The problem at this site on Rpo11, a subunit of the DNA-directed RNA polymerase of Caldiarchaeum subterraneum, was one of mixed chemistry. A binder had to face hydrophobic helix surfaces, the polar backbone of a strand and several charged side chains all at once.

Target sequence: MKMKILEETGDFLAISVYDVDQSILNLFTETLNSIEGVSYAGYRVEHPLTGEITVSIKVESTKITPRKAVQKALERLQETFKILDKELEVLR

Starting minibinder, 92 residues: MSREERLKEIGEKALIEAIEELAEEDIPFNSPKARQARYKFLALFFIMAGIPNAVEAEVDLDEENNELVFRIVVEDEETGEEREFTFRLKLN

Predicted structure:
Amino acid sequence: MKMKILEETGDFLAISVYDVDQSILNLFTETLNSIEGVSYAGYRVEHPLTGEITVSIKVESTKITPRKAVQKALERLQETFKILDKELEVLR
Amino acid sequence: MSREERLKEIGEKALIEAIEELAEEDIPFNSPKARQARYKFLALFFIMAGIPNAVEAEVDLDEENNELVFRIVVEDEETGEEREFTFRLKLN
């Protein structure tokens, strides 16, 4: 699993990712869109043969930076994954 | 309803949506591979967000030693020189 920063400004972040499941990226971008100051977050499959996916994040720079928005989204995702692991373990 | 309670409610909604998606797919959501992919994603992106000037990161599992192996590339702000370092995190 690999990531690389393609572009980073005060209000925009683009990240290429490899070997990341689209279901994880769906959750990540949905979480990003729920954070105050995030204008949009989404992903695009760039080339099917390489498996490259680009994640793009636009923020209101007066409210939040792209990296801070990512950090907040990851904290919420970590909590979501803890809840999922707990509920699925009960089903065992 | 407090902010913490709202966050828990959002997490429960995400759980329900994830279970519904699993019911439509053949891949077990709570399989060892699926959980490993989620933790790799979190670890990789937390490191990227927390390390100043990180521009590239990769994570792999060393199954023999039960360790996550990280490769991180950092860019010097003044020179643009890239430096690479690796470290290992033992899983319990």

All structures and binding outcomes here were computed, and none came from an assay.

## Step 1: Phe46Gln

If tested, Phe46Gln was expected to come out about level with the running best, the starting design. Phe46, in the binder's third helix, lay against target Leu74, Glu75 and Gln78. Glutamine kept Leu74 and hydrogen-bonded to Gln78, while the binder's Ala49 backbone gained a bond to target Gln71. Polar gains may have offset lost packing, and the substitution was not kept.

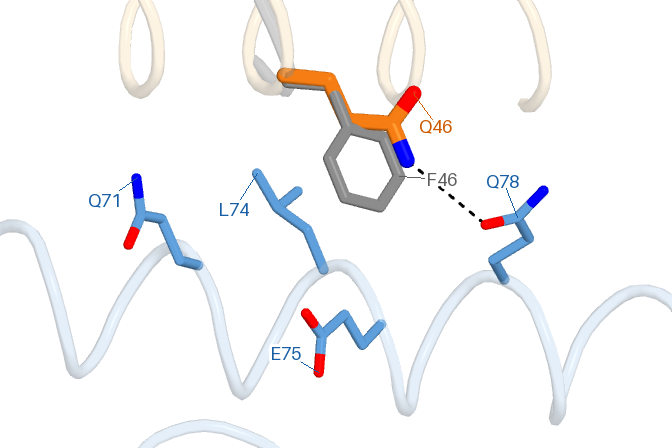
Phe46Gln near target Gln71, Leu74, Glu75 and Gln78, with the old side chain gray, the new one orange and target residues blue. Throughout, dashed lines are the polar contacts of just the one model drawn; the text follows the consensus of the predictions, so the two can differ.

## Step 2: Arg35His, Phe45Tyr, Phe46Leu, Glu58Asp

Taken together, Arg35His, Phe45Tyr, Phe46Leu and Glu58Asp appeared to disfavor predicted binding heavily. The variant could not be placed reliably, so its contacts were unknown. Binder Phe45 had sat among target Met3, Ile15, Val17, Phe28 and Leu74, where burying a hydroxyl could be costly, but no substitution could be singled out.

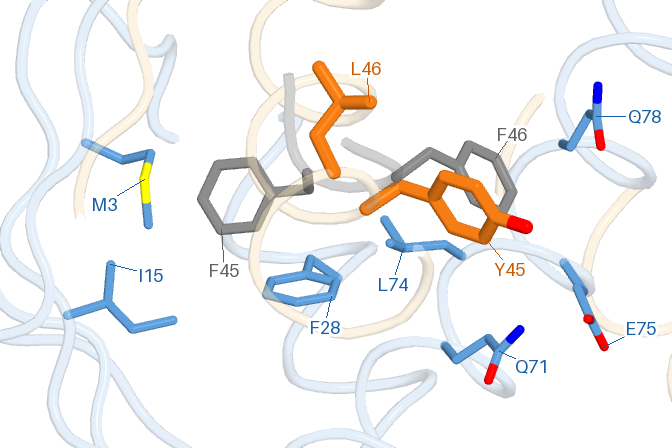
Phe45Tyr and Phe46Leu laid onto the earlier pose, with target Met3, Phe28, Leu74 and Gln78.

## Step 3: Asp26Asn

Our model suggested that Asp26Asn enhanced recognition of the target, and it was carried forward. Neither residue, in the binder's second helix, held a steady target contact. The pose shifted, bringing binder Ala49 against target Gln71 and parting binder Asn30 from target Leu88. A negative charge was gone, but the contacts did not explain the gain.

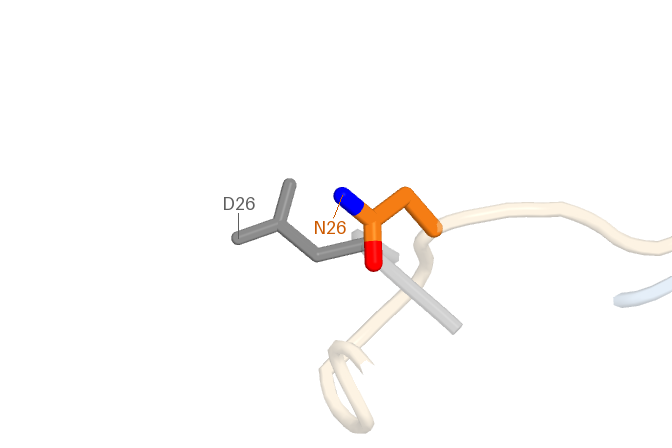
Asp26Asn with the old binder laid onto the new pose and no target residue near enough to draw.

## Step 4: Ala14Ser, Glu20Asp

There was reason to expect that Ala14Ser with Glu20Asp made binding weaker. In the second helix, Ala14 had only grazed target Gln78, and neither Glu20 nor the two replacements engaged the target steadily. The binder moved and its Ile19 met target Leu84, which left the loss unexplained.

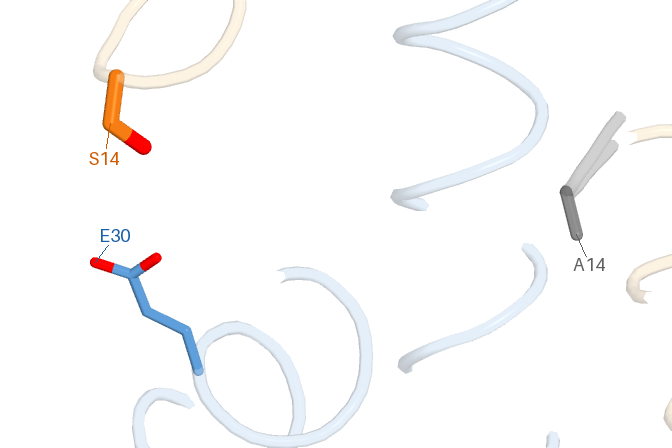
Ala14Ser with target Glu30, the old binder laid onto the new pose.

## Step 5: Phe45Leu

In a test, Phe45Leu would be expected to finish ahead of the running best, so it was kept. Leucine retained target Met3 and Phe28 but gave up Ile15, Val17 and Leu74. As the pose shifted, binder Phe41 gained target Met3 and Leu25, and binder Leu42 gained target Leu74. A smaller hydrophobic residue may have let its neighbors settle closer.

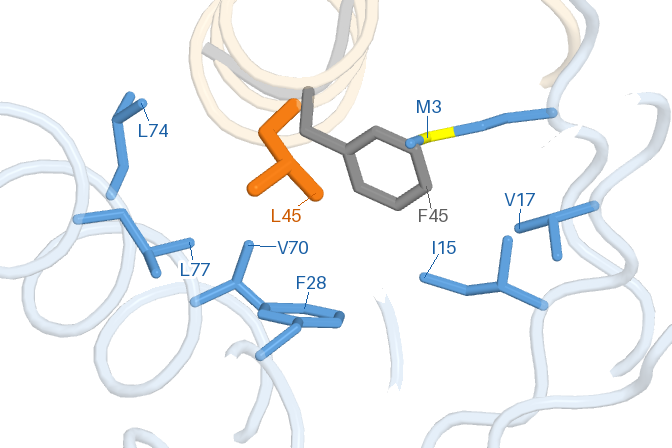
Phe45Leu among target Met3, Ile15, Val17, Phe28 and Leu74.

## Step 6: Glu25Lys, Arg38Met, Tyr39Val, Glu56Val

As a group, Glu25Lys, Arg38Met, Tyr39Val and Glu56Val were predicted to disfavor binding severely. No trustworthy complex emerged. Target Asp85 had formed a salt bridge with binder Arg38 and a hydrogen bond with Tyr39, and neither methionine nor valine could supply these. That was one plausible cause, though the other substitutions may have contributed.

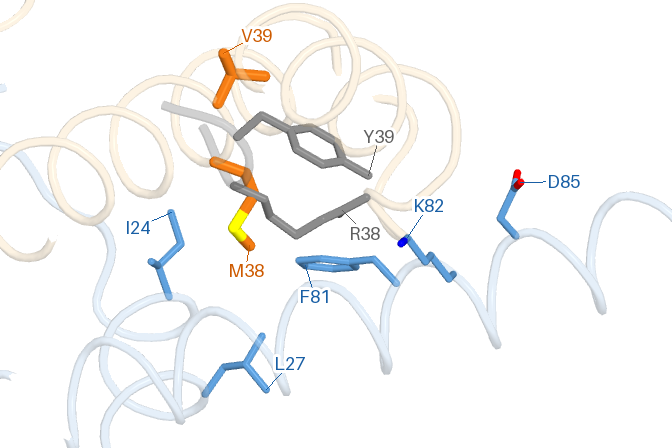
Arg38Met and Tyr39Val near target Ile24, Phe81 and Asp85.

## Step 7: Ala49Val

The model indicated that Ala49Val hindered recognition. Near the end of the third helix, alanine had touched target Val70 and bonded through its backbone to Gln71. Valine contacted target Arg67 and Val70 but lost that hydrogen bond, perhaps a poor exchange in this setting.

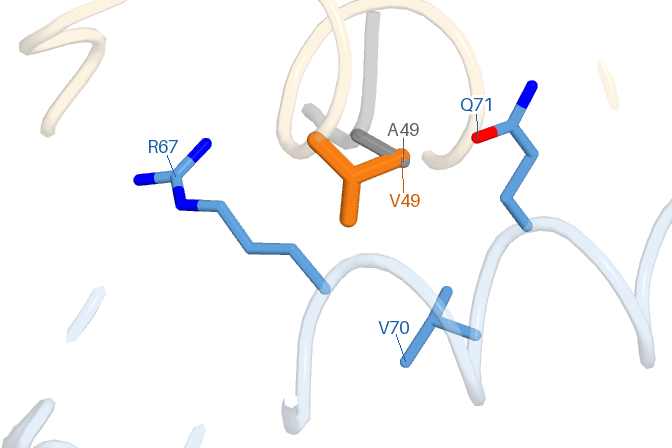
Ala49Val beside target Arg67, Val70 and Gln71.

## Step 8: Arg35Gln, Lys40Met, Ala49Val, Ala54Leu

There were grounds to expect stronger binding from Arg35Gln, Lys40Met, Ala49Val and Ala54Leu, and all four entered the running best. Gln35 replaced a salt bridge to target Asp85 with a hydrogen bond and packing. Met40 stayed on target Met1, and Val49 rested against target Val70 and Gln71.

Binder position 54 lost its backbone bond to target Arg67, but Ile51 and Pro52 in the same loop each gained one. Since valine alone had been unfavorable, its companions probably either accommodated or outweighed it.

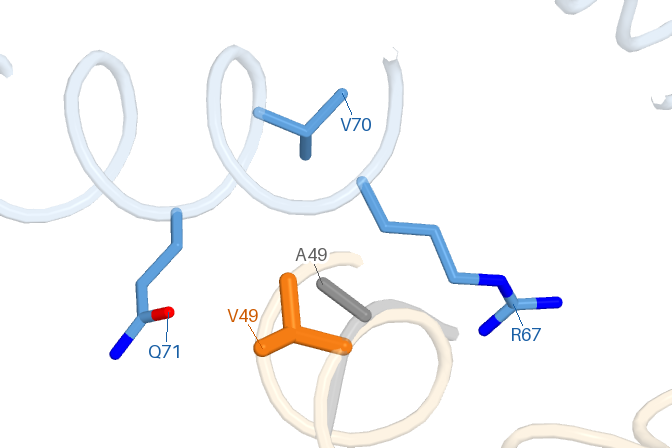
Ala49Val in the combined variant, with target Arg67, Val70 and Gln71.

## Step 9: Met40Leu, Leu44Glu, Phe46Pro, Val55Glu

If tested, Met40Leu, Leu44Glu, Phe46Pro and Val55Glu were expected to fall far behind the running best. Most contacts survived, and Glu44 even bonded to the backbone of target Met3. However, Pro46 lost target Gln78, and binder Leu42 lost target Leu74 and Leu77. Proline may have strained the helix, and charges at two formerly hydrophobic positions may have added to the cost.

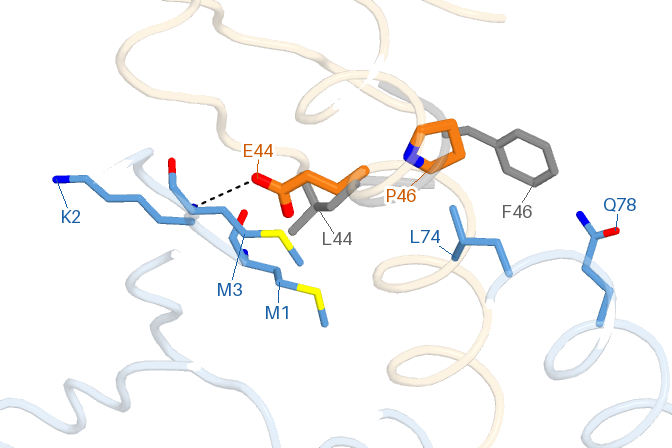
Leu44Glu and Phe46Pro with target Met1, Lys2, Met3, Leu74 and Gln78.

## Step 10: Met48Leu

Taken on its own, Met48Leu appeared roughly neutral for predicted binding, and methionine stayed. Leucine kept target Met3, Val70 and the backbone bond to Arg67, but no longer reached Ile5 or Leu13. Methionine's extra reach apparently counted for little.

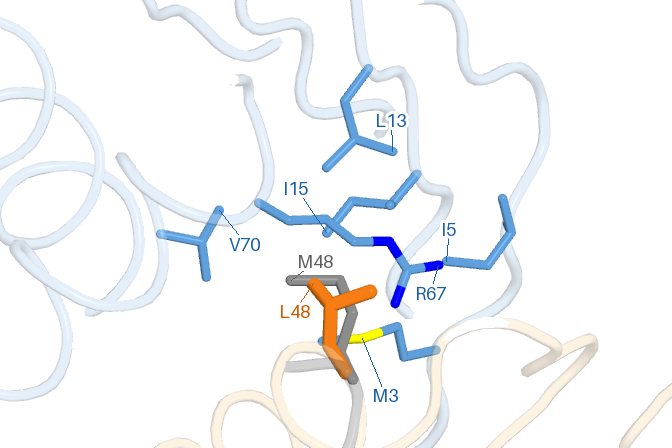
Met48Leu among target Met3, Ile5, Leu13, Arg67 and Val70.

## Step 11: Arg38Val, Glu56Ala

Our model suggested that Arg38Val with Glu56Ala hindered recognition. Val38 still touched target Ile24 but lost Phe81 and the salt bridge to Asp85. In the binder's first strand, Ala56 kept target Lys4 and lost Lys2. Arginine's long, charged side chain seemed suited to its mixed surroundings, although its removal was never tried alone.

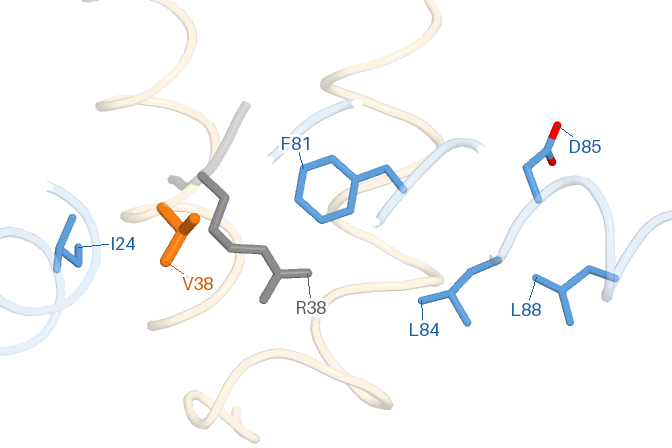
Arg38Val near target Ile24, Phe81 and Asp85.

## Step 12: Tyr39Phe, Leu54Ile

There was reason to expect that Tyr39Phe with Leu54Ile made binding stronger, and both were kept. Position 39 gave up target Phe81 and its hydrogen bond to Asp85, while Ile54 settled against target Ile5, which leucine had only brushed. Binder Phe41 and Leu45 both picked up target Met3, though contacts with target Leu74 were lost. Better packing along the target strand may have outweighed the losses.

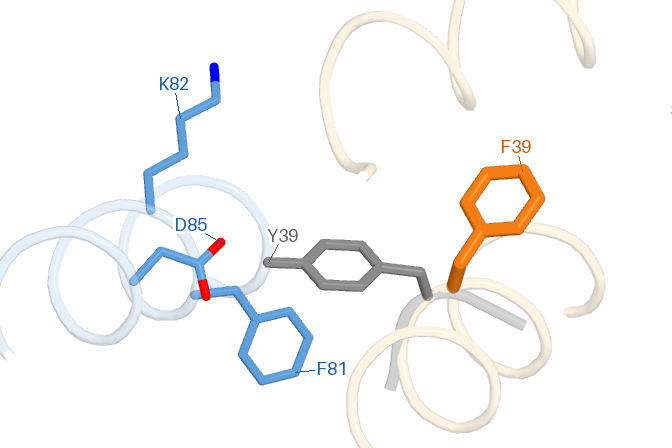
Tyr39Phe near target Phe81, Lys82 and Asp85.

## Step 13: Glu25Ala, Asn30Leu, Leu42Ala, Glu56Leu

Put to a test, Glu25Ala, Asn30Leu, Leu42Ala and Glu56Leu would be expected to trail the running best. Leu42 had covered target Leu77, Gln78 and Phe81, whereas alanine merely skimmed Leu74. Position 30 lost target Leu88, and in the shifted pose binder Arg38 lost its salt bridge. Lost bulk at 42 was a plausible contributor.

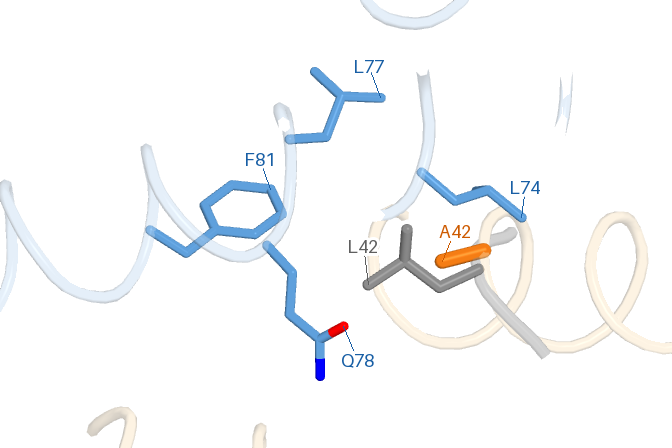
Leu42Ala with target Leu74, Leu77, Gln78 and Phe81.

## Step 14: Gly50Leu

By itself, Gly50Leu appeared to disfavor modelled binding. Glycine had lightly touched target Arg67, and leucine found no steady partner. Binder Val49 also lost Arg67, despite new contacts elsewhere. Glycine often ends a helix in a conformation that other residues adopt poorly, which may have applied here.

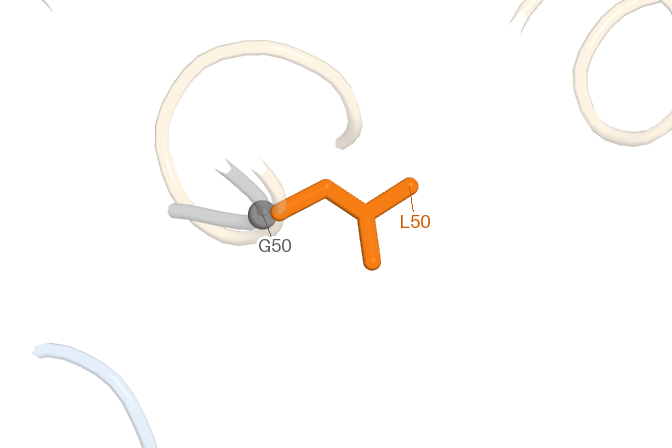
Gly50Leu, with no target residue near enough to draw.

## Step 15: Ala57Pro, Asp60Glu

The model suggested that Ala57Pro with Asp60Glu greatly hindered recognition. Pro57 retained a backbone bond with target Met3, and position 60 still only grazed target Met1. However, the pose moved, and binder Val49, Ile51 and Pro52 all lost target Arg67. Proline, rigid and lacking an amide hydrogen, may have distorted the strand pairing.

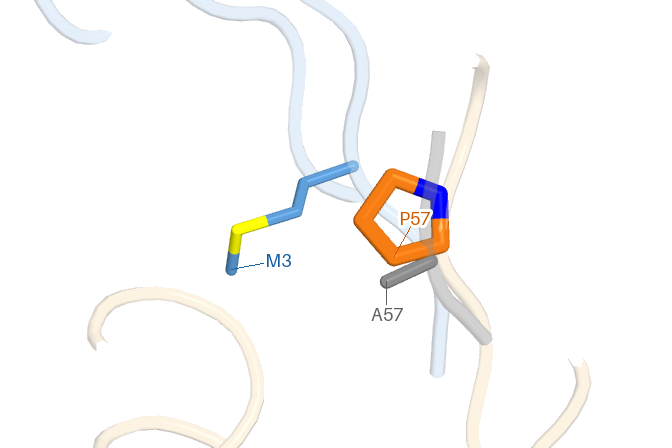
Ala57Pro beside target Met3, the old binder laid onto the new pose.

## Step 16: Phe41Leu

There was reason to expect far weaker binding from Phe41Leu. The ring had spanned target Met1, Met3, Val20, Ile24, Leu25 and Phe28. Leucine, in a shifted pose, reached only Met1, Val20 and Ile24. It probably left the pocket underfilled, and gains elsewhere, including a salt bridge from binder Glu56 to target Lys2, did not compensate.

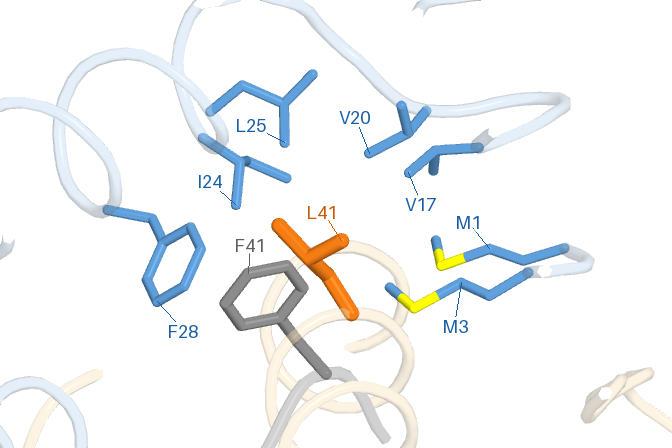
Phe41Leu among target Met1, Met3, Val20, Ile24, Leu25 and Phe28.

## What the target wanted

The overall best was the design from step 12, carrying Asp26Asn, Arg35Gln, Tyr39Phe, Lys40Met, Phe45Leu, Ala49Val and Ala54Ile. It was predicted to be far better than the start, with a confidently modelled interface in which binder Asn26 hydrogen-bonded to target Gln78.

Final sequence: MSREERLKEIGEKALIEAIEELAEENIPFNSPKAQQARFMFLALLFIMVGIPNIVEAEVDLDEENNELVFRIVVEDEETGEEREFTFRLKLN

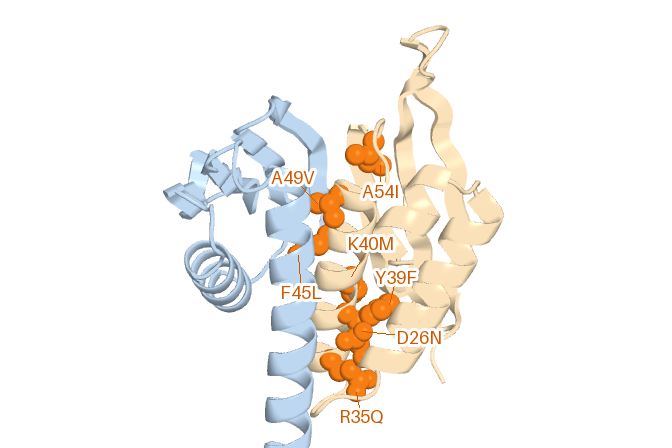
The final complex, with the target pale blue, the binder pale orange and side chains that differ from the start as orange spheres.

The predictions favored a hydrophobic helix face with side chains sized to each spot. Phenylalanine beat leucine at binder position 41, whereas leucine beat phenylalanine at 45, and either methionine or leucine served at 48. Grouped substitutions gave less certain support to leucine at 42 and 44, isoleucine at 54 against target Ile5, and arginine at 38 opposite target Asp85.

They also favored preserving the backbone, with binder Val55, Ala57 and Val59 paired to target Ile5, Met3 and Met1, and the loop after binder Gly50 bonded to target Arg67. The changes to avoid were shrinking Phe41 and putting bulk at Gly50, and probably also removing Arg38, placing polar groups in the hydrophobic core, or introducing proline into the interface helix or strand.